A lone lysine at the end of a proline-rich loop was the most distinctive feature of this site: one positive charge beside a greasy, rigid stretch, with two heavy-chain aspartates facing it in the starting design. The target was a DNA-binding phage zinc finger domain-containing protein; the sequence used may be only one domain of it. The binder was an antibody Fv.

Target: MADTETEPQDYARGAQWHAKQARARKEWKRLRELANTVPCPLPPKGCGMTAGQTCVTRFTGEKPTRLKNLPAHPSRIALAEKVNQL

Starting design: VH: EVQLVQSGAEVKKPGDSLKISCKGSGYTSTYDDIGWVRQKPGKGLEWMGIIDLDNGDKRYSPSSLGQVSISVDKSISTAYLQWSSLKASDTAMYYCARTRESYSGGRPYAYLDYWGQGTLVTVSS VL: QSVLTQPPSVSAAPGQKVTISCSGSNSKPVLDYVSWYQQLPETAPKLLIYEANKRHSGIPDRFSGSKSGTSATLGITGLQTGDEADYYCGTWDGSISGWVFGTGTKVTVL

The predicted pose of the binder on its target:
């Protein structure tokens, strides 16, 4: 029976923060999955990975590593949105 | 119609600086890339590098890295190729070309669909 | 750096067909899609074929492209004197994150 007033402010702020983080992680995963449906544009715009493969860093002269700070290169996300008419 | 108009021929001496230009018009998109291609007398085509006209991101060929500078002025849709100190071996025809991409078969592929008329650079003592 | 090898020259009489191959060096064969360029004497190159076999706008259908295993081929049928030029293949080479041109082929019309 919902009746008594909870101390909503401290719990509500914590719950809102956790919900915001969960939405951000879900959107990040959605963007990576969407981006992986298309190839990544070639340098300098992207990394040139084929469809199904996750983006890598674009630096020349160093070994490419899996992109960590973004779900994909922005140009790849833009391409994926265009192809899927989003 | 897409056009790339390059600056005029140059006669220079070793040690001179030089900046040549490639102005685009008729673009439907400002995010196309411009490549630079060199052709030394009697030789084939040699790619030098590429630049994004919108944000200035660029790549150099291994032979061009540290030897030349590629830049853009986005406000006038112009790409530049620049030397701080020319050598006689820089004598060549220099072309700019628009680099386009296609994505058939799940892979990115590039091609150079429109070319400038060329800028002849002659470096002699 | 990768090299795309082409025959140095080919020749044929007007009306005949020529083909020009483009293949990768030793351990790096030509990938799926190249583009082909024509350079008429004293002029800038122009795009003929992209994505291995698609003609650029305004290119007549006597120019064709194909690929077979480790190489790509440009075909010119109905050879005309105006086809006398240098021809180059080109592709993006992912291993150097850069573009590479073939060595070039001079077509002579006899």
């Amino acid at each position: 029976m919902a009746d008594t007033e909870t101390e909503p402010q401290d719990y509500a702020r914590g719950a809102q923060w956790h919900a915001k983080q969960a939405r951000a992680r879900k959107e990040w995963k959605r963007l990576r999955e969407l981006a992986n449906t298309v190839p990544c544009p070639l340098p300098p715009k992207g990394c040139g990975m084929t469809a199904g493969q996750t983006c890598v860093t674009r630096f020349t002269g160093e070994k490419p590593t899996r992109l960590k700070n973004l779900p994909a290169h922005p140009s790849r996300i833009a391409l994926a949105e265009k192809v899927n008419q989003l | 119609e897409v056009q790339l108009v390059q600056s005029g021929a140059e006669v220079k001496k070793p040690g001179d600086s030089l900046k040549i230009s490639c102005k685009g018009s008729g673009y439907t998109s400002t995010y196309d890339d411009i490549g630079w291609v060199r052709q030394k007398p009697g030789k084939g085509l040699e790619w030098m590098g590429i630049i994004d006209l919108d944000n200035g991101d660029k790549r150099y060929s291994p032979s061009s890295l540290g030897q030349v500078s590629i830049s853009v002025d986005k406000s006038i849709s112009t790409a530049y190729l620049q030397w701080s100190s020319l050598k006689a071996s820089d004598t060549a025809m220099y072309y700019c070309a628009r680099t386009r991409e296609s994505y058939s078969g799940g892979r990115p592929y590039a091609y150079l669909d429109y070319w400038g008329q060329g800028t002849l650079v002659t470096v002699s003592s | 750096q990768s090299v795309l090898t082409q025959p140095p020259s080919v020749s044929a009489a007007p009306g005949q067909k020529v083909t020009i191959s483009c293949s990768g060096s030793n351990s790096k064969p030509v990938l799926d899609y190249v583009s082909w360029y024509q350079q008429l004497p004293e002029t800038a190159p122009k795009l003929l074929i992209y994505e291995a076999n698609k003609r650029h706008s305004g290119i007549p259908d006597r120019f064709s492209g194909s690929k077979s295993g480790t190489s790509a081929t440009l075909g010119i049928t109905g050879l005309q004197t105006g086809d006398e030029a240098d021809y180059y293949c080109g592709t993006w080479d992912g291993s150097i994150s850069g573009w590479v041109f073939g060595t070039g082929t001079k077509v002579t019309v006899l």

Numbering runs sequentially along each chain, so it does not follow an antibody scheme. The lysine is target K45, and the loop before it holds P39, P41, L42, P43 and P44. In the starting model, heavy D33 (CDR-H1) and D52 (CDR-H2) formed salt bridges with K45. Heavy I50, D57 and R59 lay against the prolines, while CDR-H3 covered P39 to L42, T50, A51 and the helical L79. Light W92 covered L42 and P43.

Structures and outcomes alike were computed, with each design judged at its modelled interface; nothing was measured, and whether any of these designs really binds is unknown. The starting design was the first reference.

### Mutant 1: CDR-H1, H3 and L3

Heavy Y31L, D33E and R107Y with light S97T were predicted to impair binding, by a large margin, so the starting design stayed the reference. Y31 had made a backbone hydrogen bond to K45, D33 a salt bridge with the same lysine, and R107 had rested against T50; S97 only grazed P43. The model settled on no reliable placement for the mutant, so its new contacts could not be read. Glutamate keeps the charge of D33 but is longer, which may have disturbed the fit around K45.

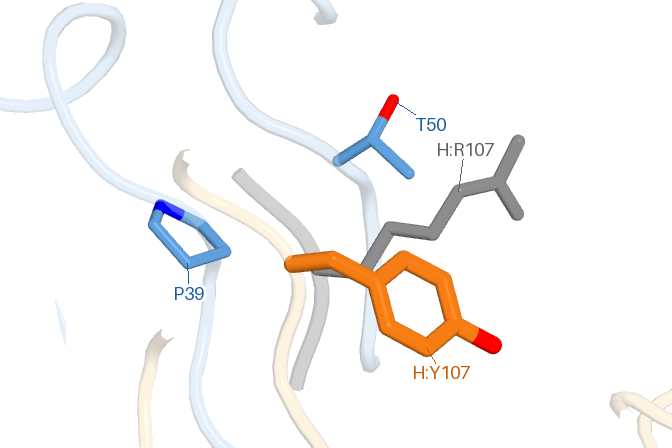
Close-up of heavy R107Y, laid onto the earlier design's pose, near target P39 and T50 (old side chain gray, new one orange, target blue). These views use one predicted model apiece and draw its polar contacts as dashes; the discussion ignores those that don't recur across predictions.

### Mutant 2: CDR-H3

Heavy G106T, R107K and Y109K may have rendered the binder, relative to the reference, less potent at binding the target, and the reference was kept. G106 had shared a backbone-to-backbone hydrogen bond with A51, R107 had lain against T50, and Y109 had made slight contact with L42. No trustworthy pose came back. One possible reason is Y109K, which put a charge near a greasy leucine, but the three mutations were not separated.

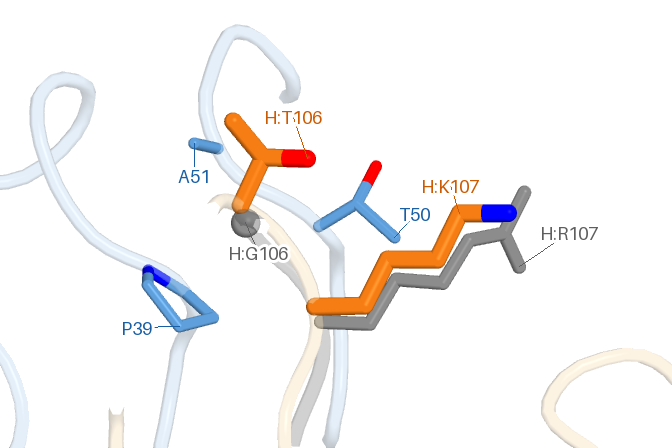
Close-up of heavy G106T and R107K near target P39, T50 and A51.

### Mutant 3: both chains

From what the model says, heavy Y31D, K58T and P108A with light G94Y likely enhanced binding, and this mutant became the reference. Light Y94 gained contact with L42 and G48, where the glycine had offered nothing steady. A108 still met L42 but gave up G48. D31 only brushed K45, without the old backbone hydrogen bond; T58 grazed P44 as K58 had, and heavy Y103 let go of P41. The new aromatic ring against L42 may have outweighed these losses, though no mutation was tested alone.

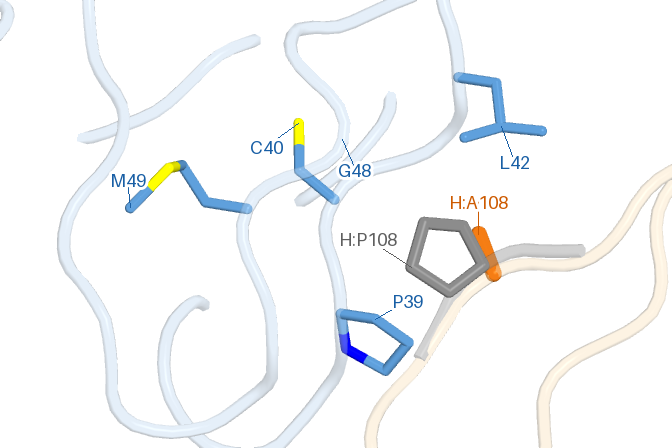
Close-up of heavy P108A near target P39, C40, L42, G48 and M49.

### Mutant 4: CDR-H1, H2 and H3

Against the reference, the heavy D31T, I50E, D52P and G106S variant lost on predicted affinity, heavily, and was dropped. D52 had held K45 through a salt bridge, I50 had covered P44, D31 had brushed K45, and G106 had kept its backbone bond to A51. The modelled complex was too uncertain to show what replaced them. Proline at 52 cannot supply the negative charge that K45 had been paired with, a likely part of the cost.

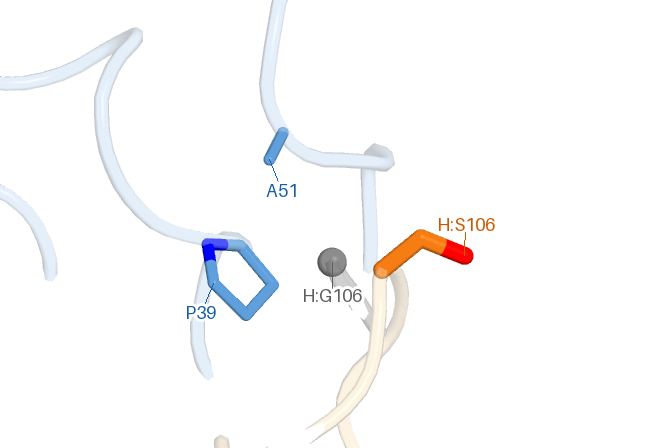
Close-up of heavy G106S near target P39 and A51.

### Mutant 5: CDR-H2, H3 and L3

Computed heavy D52L, D57E and A108P with light Y94E vs. the reference; outcome strongly negative for binding, and the reference stood. D52 had paired with K45, D57 had skimmed P44 and R58, A108 had sat on L42, and light Y94 had covered L42 and G48. None of the replacements could be placed with confidence. Leucine at 52 is uncharged and could not have kept the lysine's salt bridge, which may explain some of the drop.

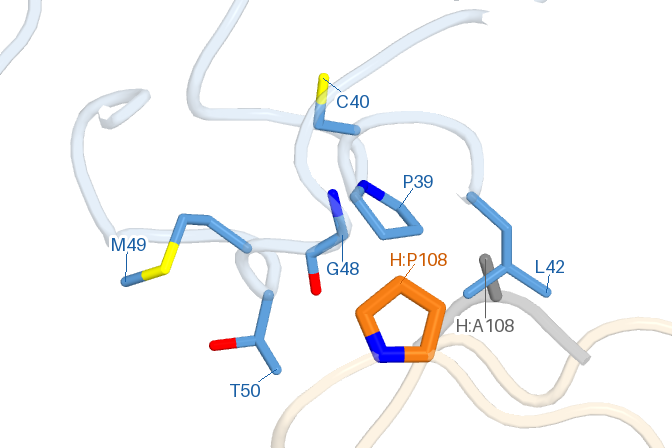
Close-up of heavy A108P near target P39, C40, L42, G48, M49 and T50.

### Mutant 6: CDR-H2, H3 and L3

Heavy R59N, Y103L and A110S with light S97A were predicted to impair binding, again by a wide margin, and the reference was unchanged. R59 had lain over P43 and F59, Y103 over P39 and L79, and light S97 against F59, while A110 made only marginal contact with L42. The mutant's pose was unreliable. Leucine is greasy but lacks the aromatic ring of Y103, so a poorer fit to P39 and L79 is one plausible reason.

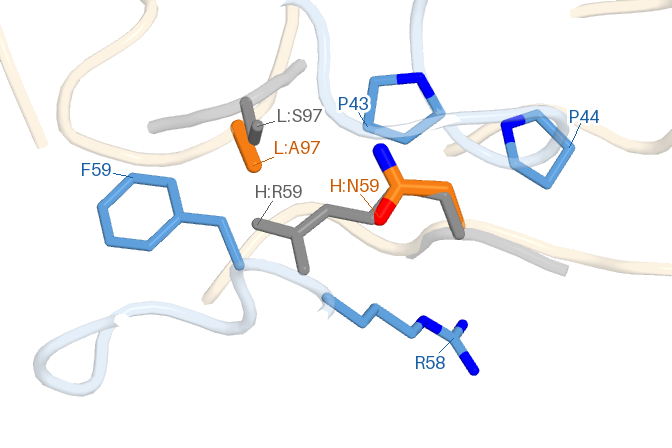
Close-up of heavy R59N and light S97A near target P43, P44, R58 and F59.

### Mutant 7: CDR-H2, H3 and L3

Heavy R59N, Y103I and A108Q with light I96H may have rendered the binder, relative to the reference, far less potent at binding the target. The reference therefore stayed. R59 had covered P43 and F59, Y103 had covered P39 and L79, and A108 had met L42; light I96 had no steady contact to lose. The prediction gave no dependable pose. A larger, polar glutamine facing L42 may have hurt, but Y103 and R59 changed too.

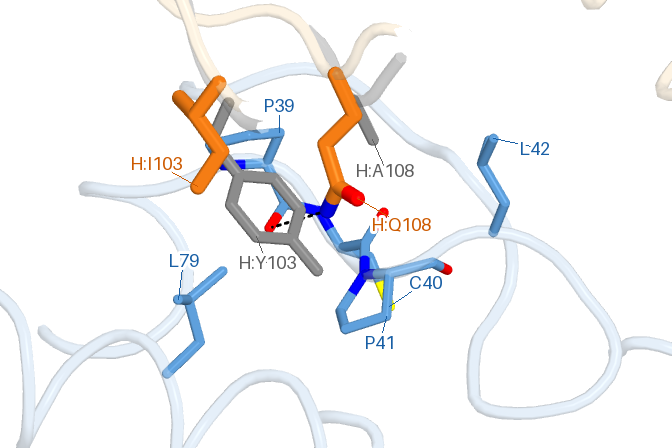
Close-up of heavy A108Q and Y103I near target P39, C40, P41, L42 and L79.

### Mutant 8: CDR-H2 and H3

From what the model says, heavy T58N, G105R and G106Q likely enhanced binding, and the mutant took over as the reference. Q106 kept the backbone-to-backbone hydrogen bond with A51. R105 added light contact with P39 and A51 where glycine had none, and N58 touched T60 as well as P44. The unmutated heavy L65, in the framework, also came to rest on T60. This slightly wider contact may have helped, but the added contacts were mostly faint and the mutations cannot be told apart.

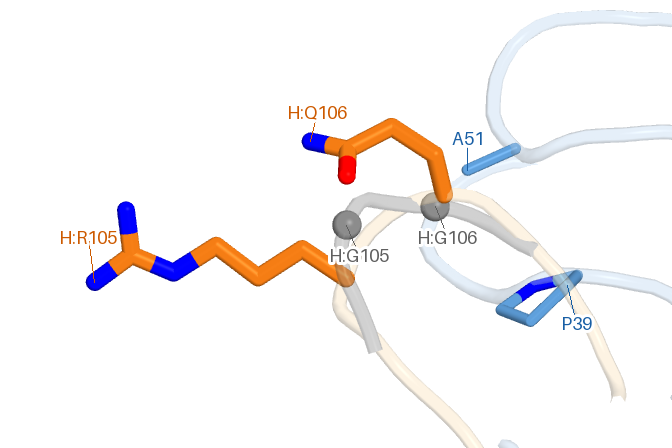
Close-up of heavy G106Q and G105R near target P39 and A51.

### Mutant 9: CDR-H2 and H3

Against the reference, the heavy N58Y, E101I, R105L and R107E variant lost on predicted affinity by a large margin, and the reference held. E101 had covered P41 and L42 and hydrogen-bonded through its side chain to the backbone of L42. R107 had rested on T50, while N58 and R105 made only light contacts. No confident arrangement emerged. Isoleucine could cover the greasy residues but cannot make the side-chain hydrogen bond, a likely contributor.

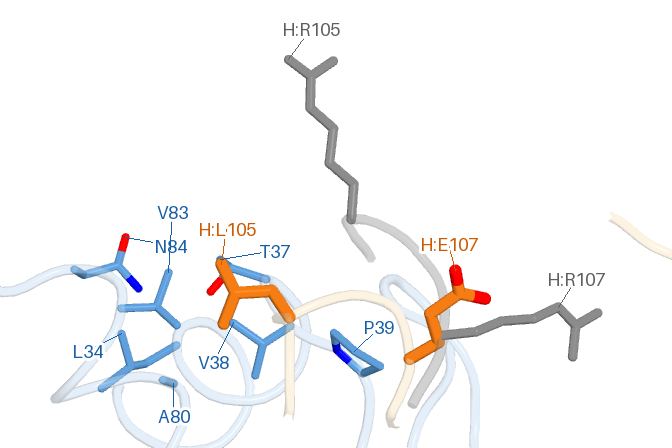
Close-up of heavy R105L and R107E, laid onto the earlier design's pose, near target L34, T37, V38, P39, A80, V83 and N84.

### Mutant 10: CDR-H1, H2 and H3

Computed heavy D33E, R59F and Y103N vs. the reference; outcome strongly negative for binding, so nothing was carried forward. This time the contacts were readable. E33 kept the salt bridge with K45 and also lay against P44, F59 covered P43 and P44 where R59 had met only P43, and D57 gained P44. N103, however, merely skimmed P39 and L79. A small polar side chain suits that greasy patch poorly, which may have outweighed the gains.

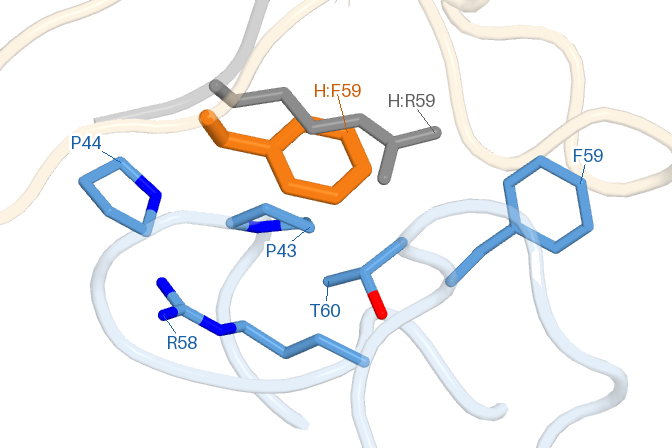
Close-up of heavy R59F near target P43, P44, R58, F59 and T60.

### Mutant 11: CDR-H2 and H3

Heavy D57G, R59Y and S104T were predicted to improve binding, and by a large margin; the mutant became the reference. Y59 reached across P43, R58, F59 and T60, where R59 had met P43 alone. Nearby, Y60 gained a backbone hydrogen bond to T60, and P62 settled against the same residue. G57 gave up D57's salt bridge with R58 and only grazed P44, while T104 touched P39 as lightly as S104 had. The broad aromatic side chain at 59 probably contributed, though D57G came with it.

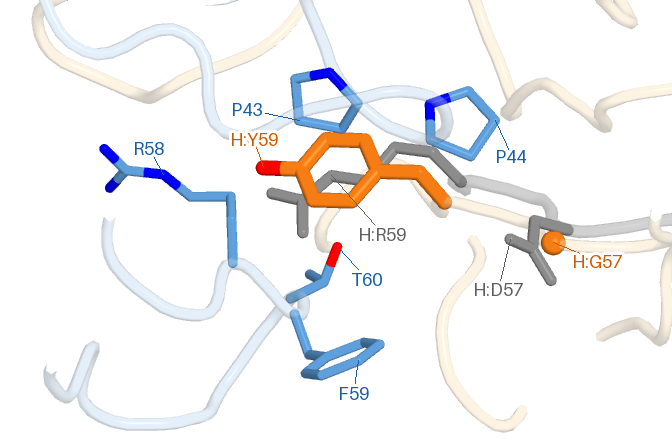
Close-up of heavy R59Y and D57G near target P43, P44, R58, F59 and T60.

### Mutant 12: CDR-H2 and H3

Heavy Y59R, Q106E and A110S may have rendered the binder, relative to the reference, less potent at binding the target, and the reference was retained. R59 fell back to P43 alone, and the contacts of Y60 and P62 with T60 disappeared. E106 preserved the backbone bond to A51, and S110 touched L42 as slightly as A110 had. Losing the aromatic ring at 59 was the most visible change, though the new charge at 106 could also have counted.

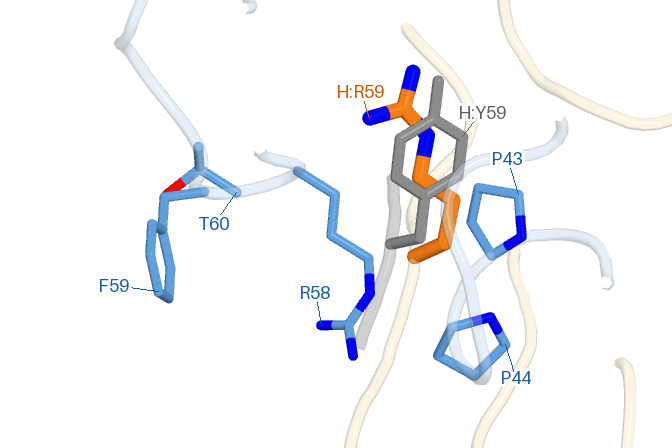
Close-up of heavy Y59R near target P43, P44, R58, F59 and T60.

### Mutant 13: CDR-H2 and H3

From what the model says, heavy G57N, Y59N, Y103R and R105H likely diminished binding severely, so the reference remained. N59 met only P43, and P62 lost T60. N57 skimmed P44 and R58, and R103 still lay on P39 and L79. H105 spread its faint contacts over T37, V38, P39 and A51. Asparagine is much smaller than tyrosine, which fits the shrunken contact at 59.

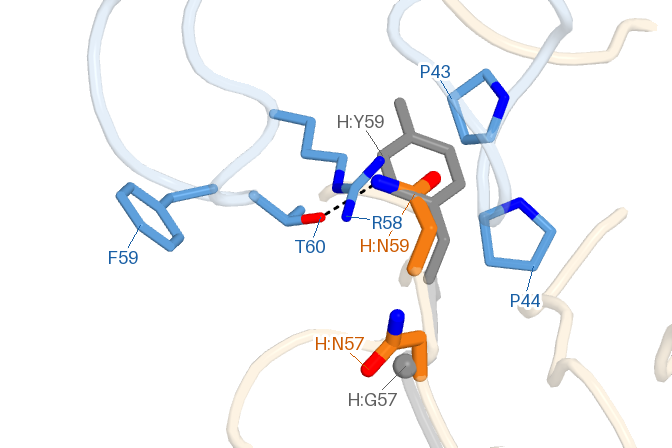
Close-up of heavy Y59N and G57N near target P43, P44, R58, F59 and T60.

### Mutant 14: CDR-H2 and H3

Against the reference, the heavy G57D, Y103R and R105F variant lost on predicted affinity by a large margin and was set aside. R103 kept L79 but not P39, and unmutated Y59 let go of F59. D57 brushed P44, much as G57 had, and F105 only skimmed V38, P39 and A51. A charged arginine is a poor partner for the greasy P39 and L79, which may have driven part of the loss.

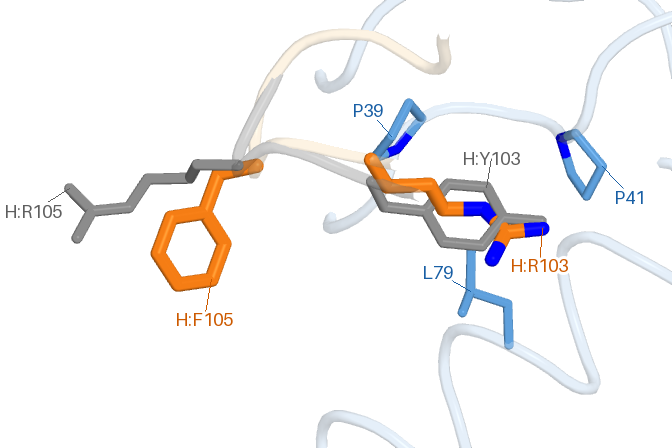
Close-up of heavy Y103R and R105F near target P39, P41 and L79.

### Mutant 15: both chains

Computed heavy D52W, Y59L and R107F with light Y94F vs. the reference; outcome strongly negative for binding, and the reference held. W52 still lay against K45 but without a salt bridge. L59 only brushed P43, I50 lost P44, and Y60 and P62 both lost T60. F107 stayed on T50, and light F94 covered L42. Tryptophan has no negative charge to offer the lysine, one probable cause among several.

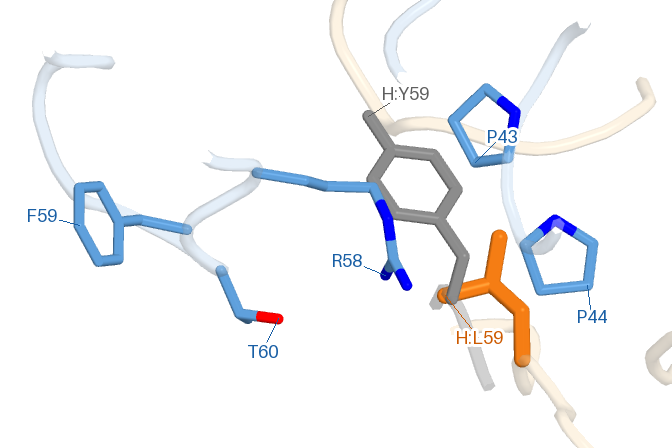
Close-up of heavy Y59L near target P43, P44, R58, F59 and T60.

### Mutant 16: CDR-H3

Heavy Y103I, R105L and Q106V were predicted to impair binding, by a large margin, leaving the reference in place. Yet I103 still covered P39 and L79, and V106 kept the backbone bond to A51 while adding T50. L105 made faint contact with T37, P39 and A51, and light S97 gained R58. The modelled contacts do not account for the drop.

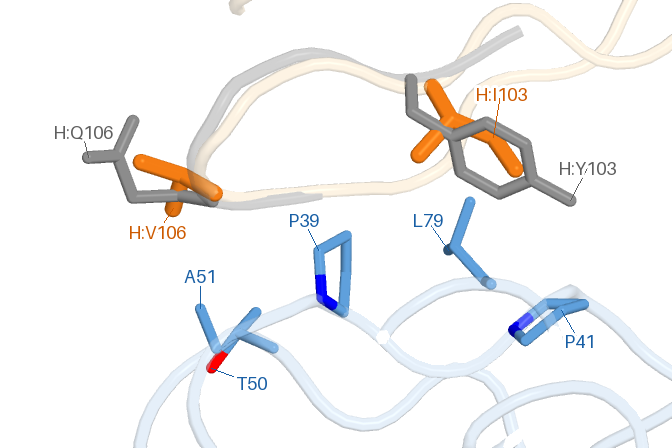
Close-up of heavy Y103I and Q106V near target P39, P41, T50, A51 and L79.

### Mutant 17: both chains

Heavy I50Y, G57M and R107V with light Y94N may have rendered the binder, relative to the reference, less potent at binding the target; the reference was kept. Y50 covered P43 and hydrogen-bonded through its side chain to that residue's backbone. M57 covered P44, and light N94 bonded to the backbone of G48 and, through its own backbone, to R58. But D33 and D52, both unmutated, lost their salt bridges with K45, and V107 only skimmed T50. Leaving the lysine's charge unpaired may have cost more than the new bonds returned.

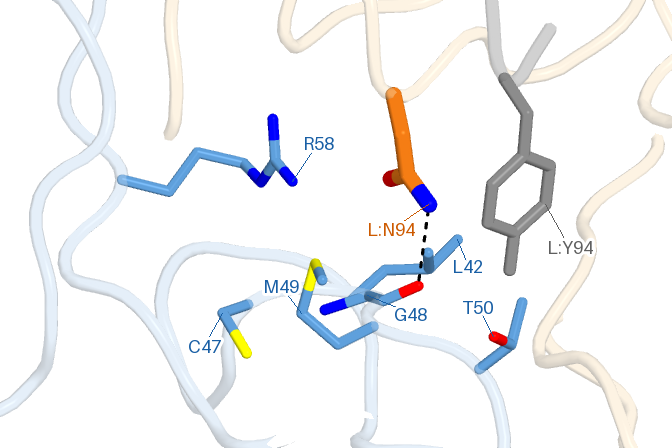
Close-up of light Y94N near target L42, C47, G48, M49, T50 and R58.

### Final design

The best design overall was mutant 11, predicted to bind far better than the starting design.

Final design: VH: EVQLVQSGAEVKKPGDSLKISCKGSGYTSTDDDIGWVRQKPGKGLEWMGIIDLDNGGNYYSPSSLGQVSISVDKSISTAYLQWSSLKASDTAMYYCARTRESYTRQRAYAYLDYWGQGTLVTVSS VL: QSVLTQPPSVSAAPGQKVTISCSGSNSKPVLDYVSWYQQLPETAPKLLIYEANKRHSGIPDRFSGSKSGTSATLGITGLQTGDEADYYCGTWDYSISGWVFGTGTKVTVL

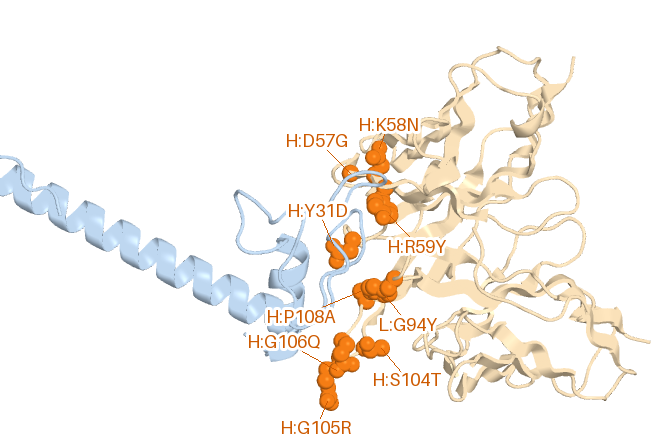
The whole final complex, target pale blue and binder pale orange, with side chains that differ from the start as orange spheres.

### What this target wants from a binder

The predictions favored a negative charge for K45, supplied by heavy D33 and D52. Proline, leucine and tryptophan at 52 all came with large predicted losses. D33E did too, even when its salt bridge survived, so aspartate looked the safer choice, though other mutations were always present.

They favored an aromatic side chain at heavy 103 against P39 and L79. Leucine, isoleucine, asparagine and arginine all appeared in much weaker mutants, sometimes with those contacts intact. At heavy 59, tyrosine reached from P43 to T60 and did best; arginine, asparagine, leucine and phenylalanine fared worse in their combinations.

Heavy E101, which both covered P41 and L42 and hydrogen-bonded to L42, was worth keeping, as was R107 on T50, where every replacement tried came with a predicted loss. Heavy I50 suited P44. A small alanine at 108 and a tyrosine at light 94 suited the area around L42. At heavy 106, the bond to A51 was useful but not sufficient: glutamine did well, while glutamate and valine kept the bond in weaker mutants.

What to avoid, on these predictions, is removing the acids facing K45, replacing the ring at 103, or shrinking the side chain at 59. Because mutations were always made together, these are leanings rather than proven rules.